Substitutions in a minibinder against archease

The target is archease from Chloroflexota.

Target sequence: MVGVVAVLTSSVQADRAASRQTGGGTVPETTRTQESGYEILEHTADIGVAAWGPTPADAFAAAARGMFAIMLGSDPQGWRGNGRPATIEVEVTGEDWPALLVNWLSELLFHFEVDWFVPLSYEFHECAPPRCQARVTGRHLERLDDVCGVGIKAVTYHQIAVQVGETRTDVRVIFDI

Starting binder sequence: SSPYREIFKALIYIAKKYGVSDELLDEIKDLIRVVYRQGYITEEQEERLLRLIERVAAEIRAQQ

A model of the two together, with the target as the first chain:
């Protein structure tokens, strides 16, 4: 295994074990099953997220939480940034699960880039091809002083994976930095 | 790729930091969204971007 598995979680176990990274396709479970969570994937020159939850919506939220953990430098749930509270509606479309995941994360990245919006919680109305729609609550930052992580240029299809099971969805996404 | 993404990020940063009008900020955001959706920028849109940059500079100068 190349790179260091960085585990940044606040909604799962505090003593979580390191997970194993795999190339494209299904992301195997490497820790005790939890309701939802994410792991930051680091290897060679890439950074990404493996995320999971009981439903596709839960996994999409966990993937977004991981993406923002990378950019902020800490998990959003415990993040005490500046700015004012806000709620936005996010709707994306996609012909299949990979496209829907990419478009979901890319739309949130857009809101961060142009509005400095940091999501904190998600209420999904729909999350299955061809549409994903959620009400997203978070903060519009007034300054970027507290943004201490790694900038993301794009959400990519590199090694993308979405596995939808009966009681669990697992996703993996790699970012261009 | 999108070489103009860095220009867009810088423009948004400056516009917000110096508090340009909401109308100007909305015009900037509208252009960015169209270009991001397209995946490229046209010559006409580049000219529009340049005019928006000039308007940002003018509004900032007027605050001094």
């Amino acid at each position: 295994m190349v790179g260091v598995v960085a585990v940044l979680t606040s909604s799962v176990q505090a003593d979580r074990a390191a997970s194993r990274q795999t190339g494209g396709g299904t992301v195997p479970e490497t820790t005790r099953t939890q309701e939802s969570g994410y792991e930051i994937l680091e290897h060679t020159a890439d950074i990404g997220v493996a995320a999971w939850g009981p439903t596709p919506a839960d996994a999409f939220a966990a993937a977004a939480r991981g993406m923002f953990a990378i950019m902020l430098g800490s998990d959003p749930q415990g993040w005490r940034g500046n700015g004012r509270p806000a709620t936005i509606e996010v709707e994306v479309t996609g012909e299949d699960w990979p496209a829907l995941l990419v478009n979901w994360l890319s739309e949130l990245l857009f809101h961060f880039e142009v509005d400095w919006f940091v999501p904190l919680s998600y209420e999904f109305h729909e999350c299955a091809p061809p549409r994903c729609q959620a009400r997203v609550t978070g903060r519009h930052l007034e300054r970027l002083d507290d943004v201490c992580g790694v900038g993301i240029k794009a959400v990519t299809y590199h090694q993308i994976a979405v596995q939808v099971g009966e009681t669990r969805t697992d996703v993996r996404v790699i970012f261009d930095i | 790729s999108s070489p103009y993404r860095e220009i867009f990020k810088a423009l948004i940063y400056i516009a917000k930091k110096y508090g340009v009008s909401d109308e100007l900020l909305d015009e900037i955001k509208d252009l960015i969204r169209v270009v991001y959706r397209q995946g490229y920028i046209t010559e006409e849109q580049e000219e529009r971007l340049l005019r928006l940059i000039e308007r940002v500079a003018a509004e900032i100068r007027a605050q001094q």

All structures and binding effects described here are predicted by computation, not measured.

The first variant carries Y36H, in the binder's second helix, and the modelled interface improves greatly. Y36 lies against target F110 and hydrogen bonds to target E113. Histidine keeps the F110 contact but bonds to target E107 instead. Meanwhile, binder R33 moves its salt bridge from E107 to target D115, and binder K16 leaves D115. The smaller polar ring probably fits better between F110 and the neighbouring acid. This variant becomes the reference.

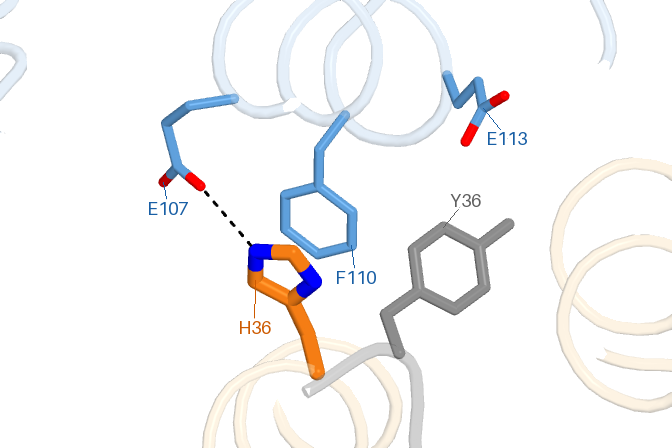
Y36H beside target E107, F110 and E113, with the old side chain gray, the new one orange and target residues blue. Here and below, any dashes link polar atoms that lie close in one sampled model; the text follows the consensus of the predictions, so the two can differ.

K29R, also in the second helix, gives a poorer predicted binder. Both lysine and arginine touch target V114 and form a salt bridge with D115, so the contacts do not explain the drop. K29 stays.

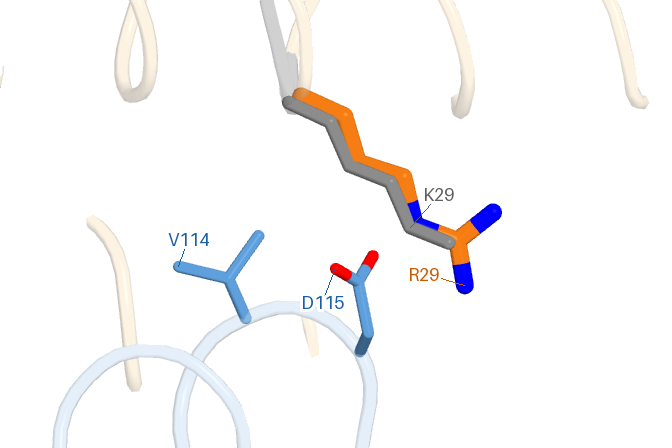
K29R with target V114 and D115.

With K16V in the first helix, the design outperforms the reference in silico. Either side chain rests against target W116. Lysine has no salt bridge here, so a compact hydrophobic residue may serve the tryptophan ring just as well without bringing along an unpaired charge. V16 joins H36 in the reference.

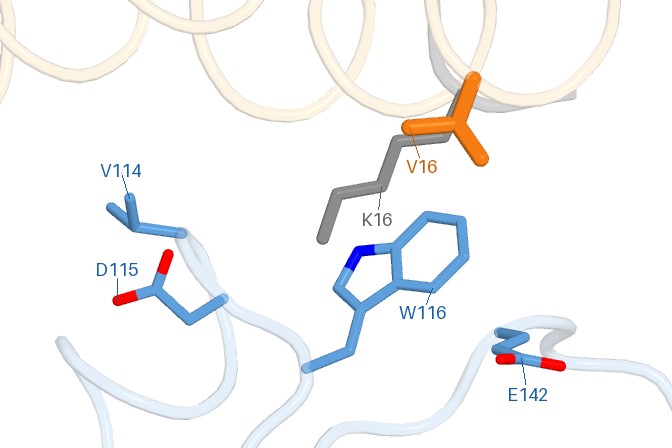
K16V near target V114, D115, W116 and E142.

K29R, now on the V16 background, underperforms in silico by a wide margin. Arginine keeps the contacts with target V114 and D115 and even adds a hydrogen bond to the V114 backbone. Nothing there accounts for the loss, and an extra hydrogen bond evidently does not guarantee a gain. The reference keeps K29.

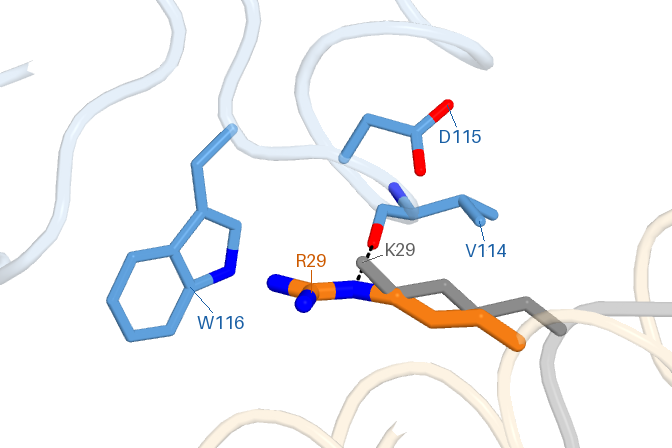
K29R with target V114, D115 and W116.

The reversion H36Y makes a much poorer predicted binder. The variant cannot be placed reliably on the target, so nothing can be said of the tyrosine's contacts. The result agrees with the first variant and suggests that histidine's pairing with target E107, alongside F110, still matters once V16 is present.

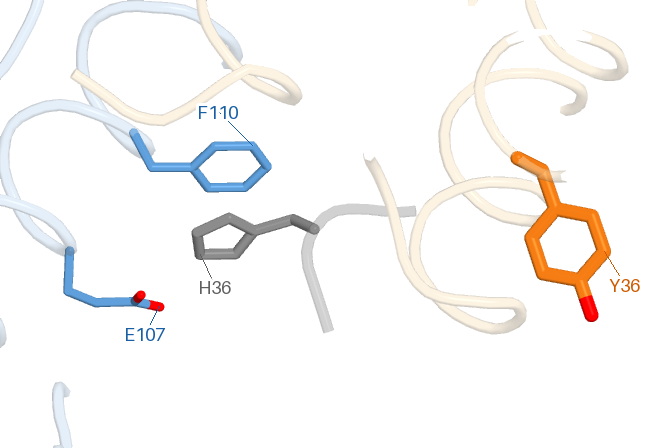
H36Y overlaid on the reference pose, with target E107 and F110.

Combining R5Y, K9R and R37A makes the modelled interface deteriorate severely, leaving no dependable binding geometry. In the reference, R5 and K9 of the first helix both form salt bridges with target E113, and R37 of the second pairs with target E107. Removing positive charge opposite these acids is a plausible cause, but the substitutions cannot be judged separately.

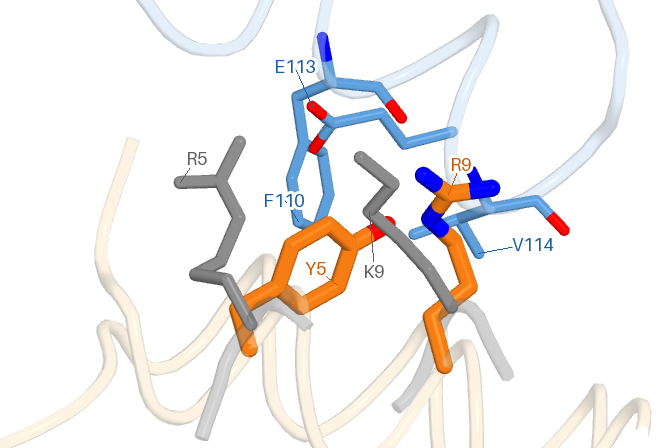
K9R and R5Y overlaid on the reference pose, with target F110, E113 and V114.

A variant with S1R, K29I and R33K falls far short of the reference in silico. The binder's N-terminal residue loses its contact with target K153. I29 touches target D115 but cannot pair with its charge, and it no longer reaches V114. K33 preserves arginine's contacts with F110 and D115. The whole binder shifts, taking its Y13 away from target W116 and L144, so the damage may extend well beyond the substituted sites.

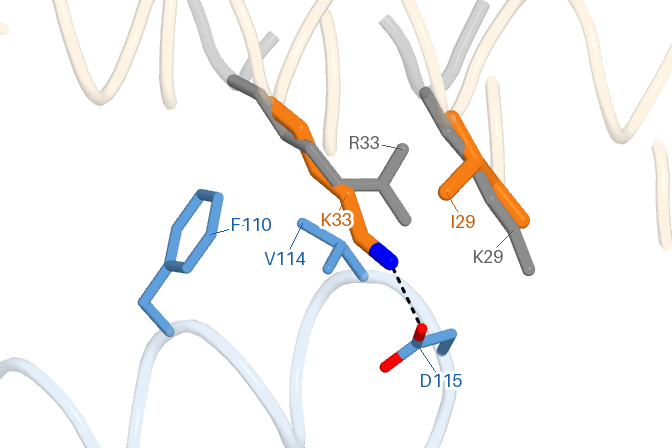
R33K and K29I with target F110, V114 and D115.

R5N, K9R and R33A together yield a far poorer predicted binder, with an uncertain placement. Asparagine cannot replace R5's salt bridge to target E113, and alanine has neither the reach nor the charge that R33 brings to target F110 and D115. Lost charge pairing again seems likely, though no single substitution can be blamed.

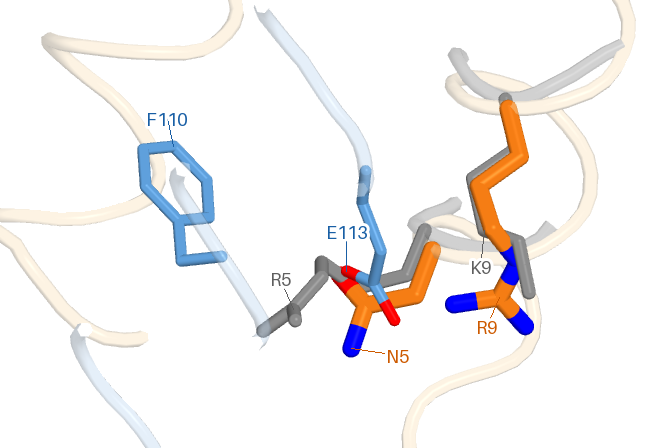
K9R and R5N overlaid on the reference pose, with target F110 and E113.

The modelled interface deteriorates sharply with I12M, Y13E and R33K, and again no trustworthy pose emerges. In the reference, first-helix residue I12 covers target V114, while Y13 lies against target W116 and L144. Glutamate looks a poor partner for that hydrophobic patch, although the other substitutions may contribute.

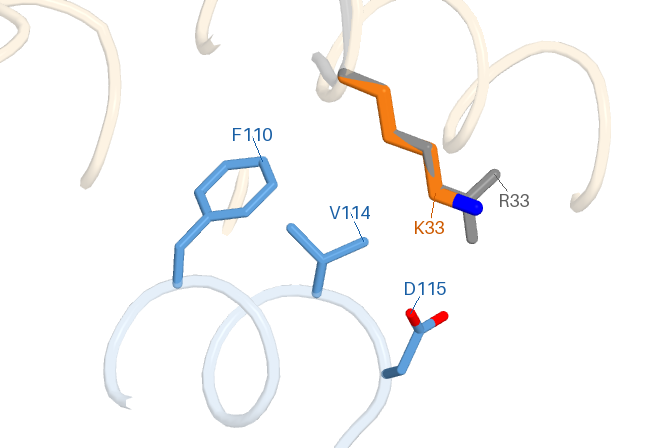
R33K overlaid on the reference pose, with target F110, V114 and D115.

R5H, I32M and H36F underperform badly in silico. H5 only grazes target E113, where arginine made a salt bridge. In the second helix, M32 contacts target E113 and V114, whereas isoleucine contacted F110 and V114. F36 still meets F110 but has no way to hydrogen bond to E107. The binder also moves, and the result suggests that nonpolar contact does not make up for the lost polar pairings.

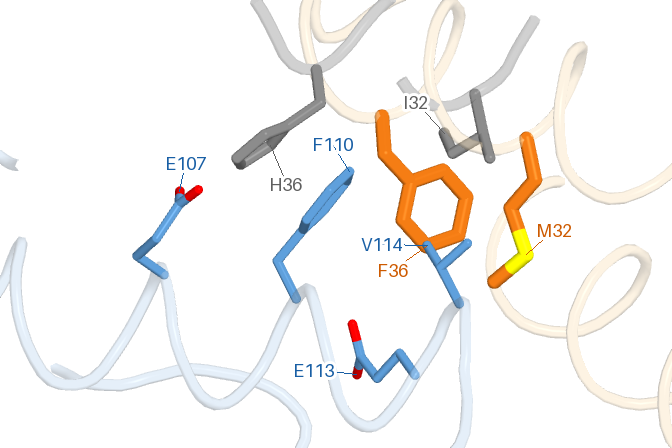
I32M and H36F with target E107, F110, E113 and V114.

D26E leaves the modelled interface essentially unchanged. Neither acid at this second-helix position makes lasting contact with the target, which fits a neutral result. The reference retains D26.

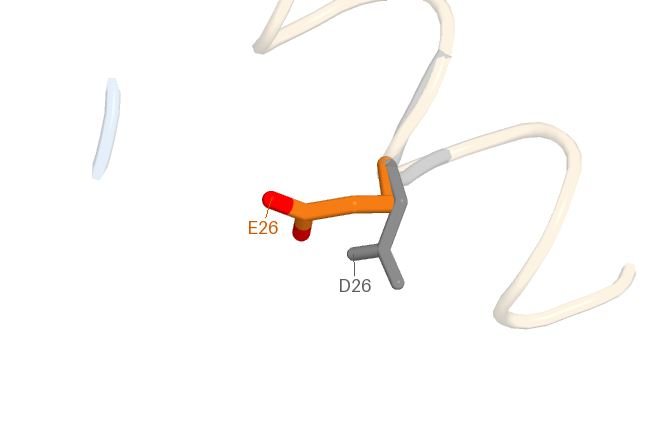
D26E with the reference binder overlaid on the new pose and no target residue close enough to draw.

H36R is a much poorer predicted binder, and its position on the target is unresolved. Arginine could in principle pair with target E107, so positive charge alone seems insufficient here. Histidine's short, flat ring may be what allows it to reach both E107 and F110.

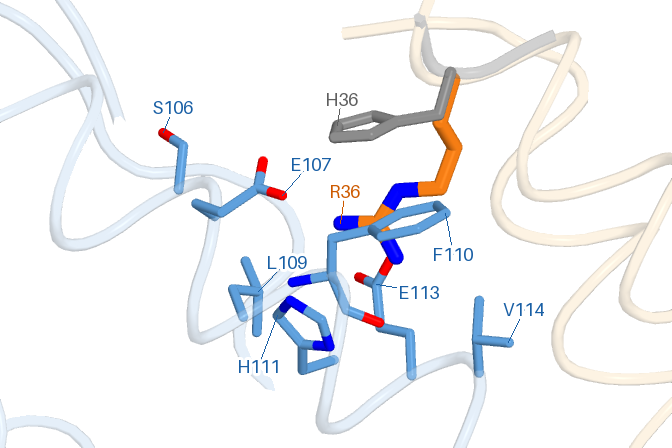
H36R overlaid on the reference pose, with nearby target residues including E107, F110 and E113.

With S1W, K9R and H36L, the modelled interface deteriorates heavily. W1 gives up the contact with target K153, R9 leaves target E113 for F110, and L36 touches F110 without the bond to E107. As the binder shifts, its Y13 loses target W116 and L144, and its K29 loses V114. The missing polar anchors could explain the slide, but their individual shares are unknown.

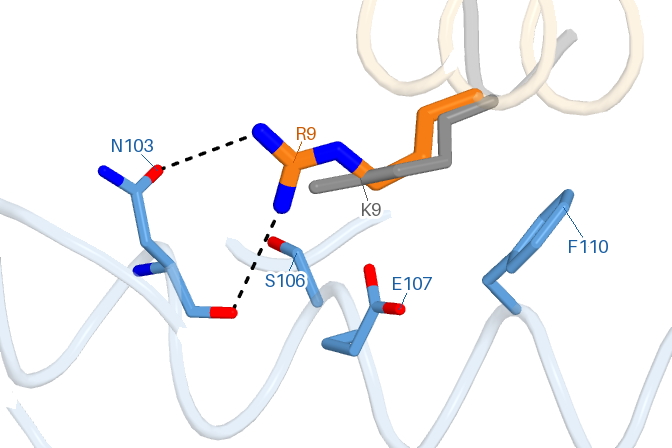
K9R with the reference binder overlaid on the new pose, showing target N103, S106, E107 and F110.

V16F underperforms the reference in silico. Phenylalanine keeps target W116 and extends to E142 and L144. Elsewhere, binder R5 gains contact with target F110 while S1 loses K153. The contacts offer no clear cause, though the large ring may disturb how the helix sits. Of the residues tried here, compact valine fares best and stays.

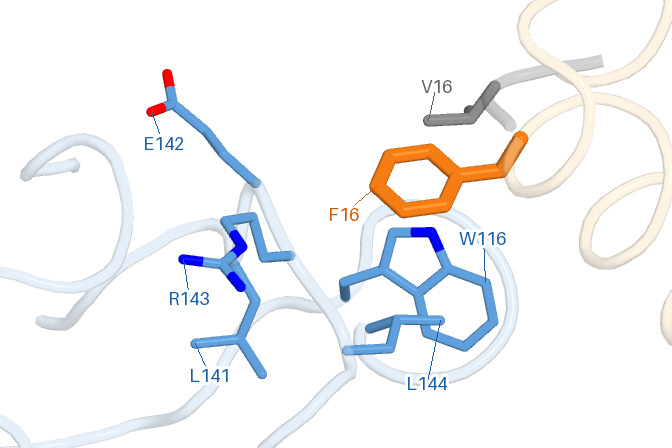
V16F with target W116, L141, E142, R143 and L144.

The charge reversal R33E produces a far poorer predicted binder. Arginine lies along target F110 and forms a salt bridge with D115, whereas glutamate loses the bridge and hardly reaches the ring. Since this substitution is made alone, it is good evidence that an acid is unwelcome here, probably because the facing surface is itself acidic.

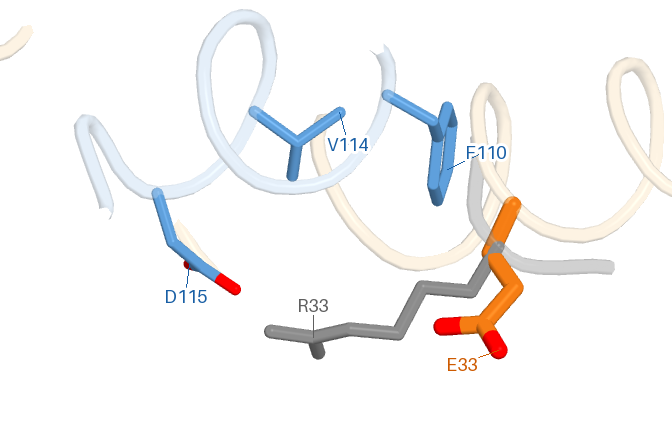
R33E with target F110, V114 and D115.

When D26E, K29R and I32P are combined, the modelled interface improves. E26 remains out of steady contact. R29 touches target V114 and hydrogen bonds to its backbone, but lacks lysine's salt bridge with D115. P32 keeps V114 and gives up F110. Elsewhere in the binder, R5 gains a hydrogen bond to the backbone of target K153, while S1 loses K153, Y13 loses W116 and R33 loses F110.

This is surprising, since proline usually disrupts helices, D26E alone was neutral and K29R alone was unfavorable. Proline might adjust the second helix in a way that suits arginine, but I32P is never tested alone, so the gain belongs to the combination. All three substitutions enter the reference.

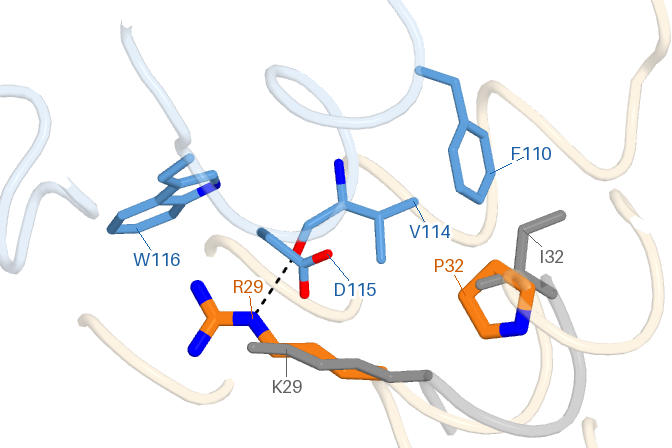
K29R and I32P with target F110, V114, D115 and W116.

Against this new reference, R5N, K9P and R33K underperform drastically in silico. N5 loses the salt bridge to target E113 and the bond to the K153 backbone. P9 still touches E113 but carries no charge and may distort the first helix. K33 keeps the D115 bridge and adds contact with F110 and V114, so the contacts point mainly to E113 losing its basic partners.

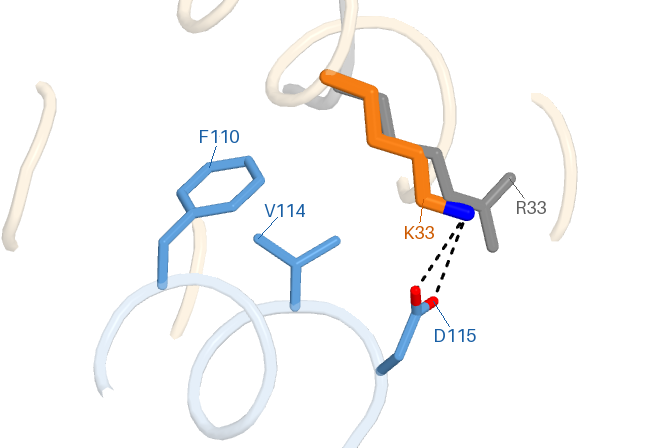
R33K with target F110, V114 and D115.

Y13D, R29E and P32L give a much poorer predicted binder that cannot be positioned with any certainty. In the reference, Y13 contacts target L144, and R29 and P32 meet V114. Adding acids near a hydrophobic patch and target D115 is a likely problem, and the role of leucine cannot be separated out.

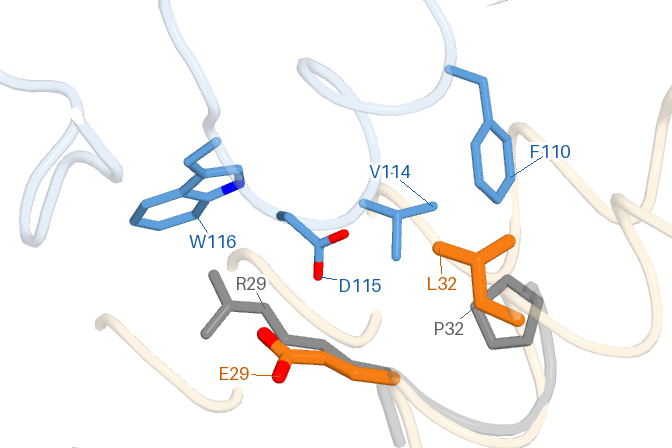
R29E and P32L overlaid on the reference pose, with target F110, V114, D115 and W116.

The best design overall carries K16V, D26E, K29R, I32P and Y36H. It is a far better predicted binder than the start, and its interface is modelled with confidence.

Final binder sequence: SSPYREIFKALIYIAVKYGVSDELLEEIRDLPRVVHRQGYITEEQEERLLRLIERVAAEIRAQQ

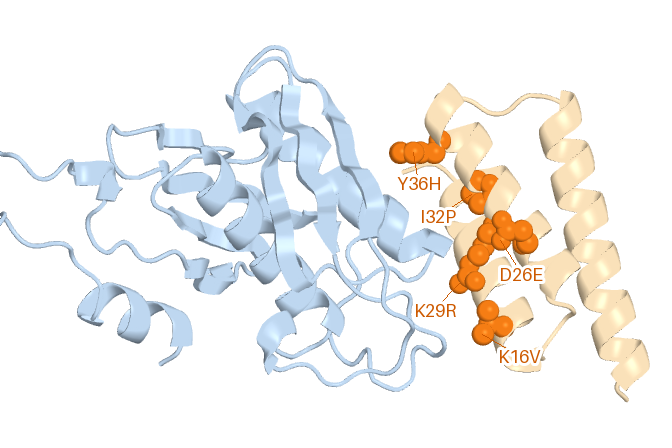
The final complex, with the target pale blue, the binder pale orange and side chains that differ from the start as orange spheres.

For this target, the predictions favor a binder that covers the hydrophobic F110, V114, W116 and L144 while supplying partners for the acidic E107, E113 and D115. The clearest preferences on the binder are histidine at 36, spanning target E107 and F110, and a small hydrophobic residue at 16 against W116. Binder R33 pairs with D115, and R5 and K9 with E113. Binder I12 covers V114 and W116, and Y13 covers L144, although positions 5, 9, 12 and 13 were only changed in combinations. Arginine at 29 is favored only together with E26 and P32, with R29 and P32 both meeting V114.

The predictions argue against tyrosine or arginine at 36, phenylalanine at 16 and an acid at 33. Less directly, they also discourage purely nonpolar residues at 36, acids at 13 or 29, and removing the positive charges that face target E113.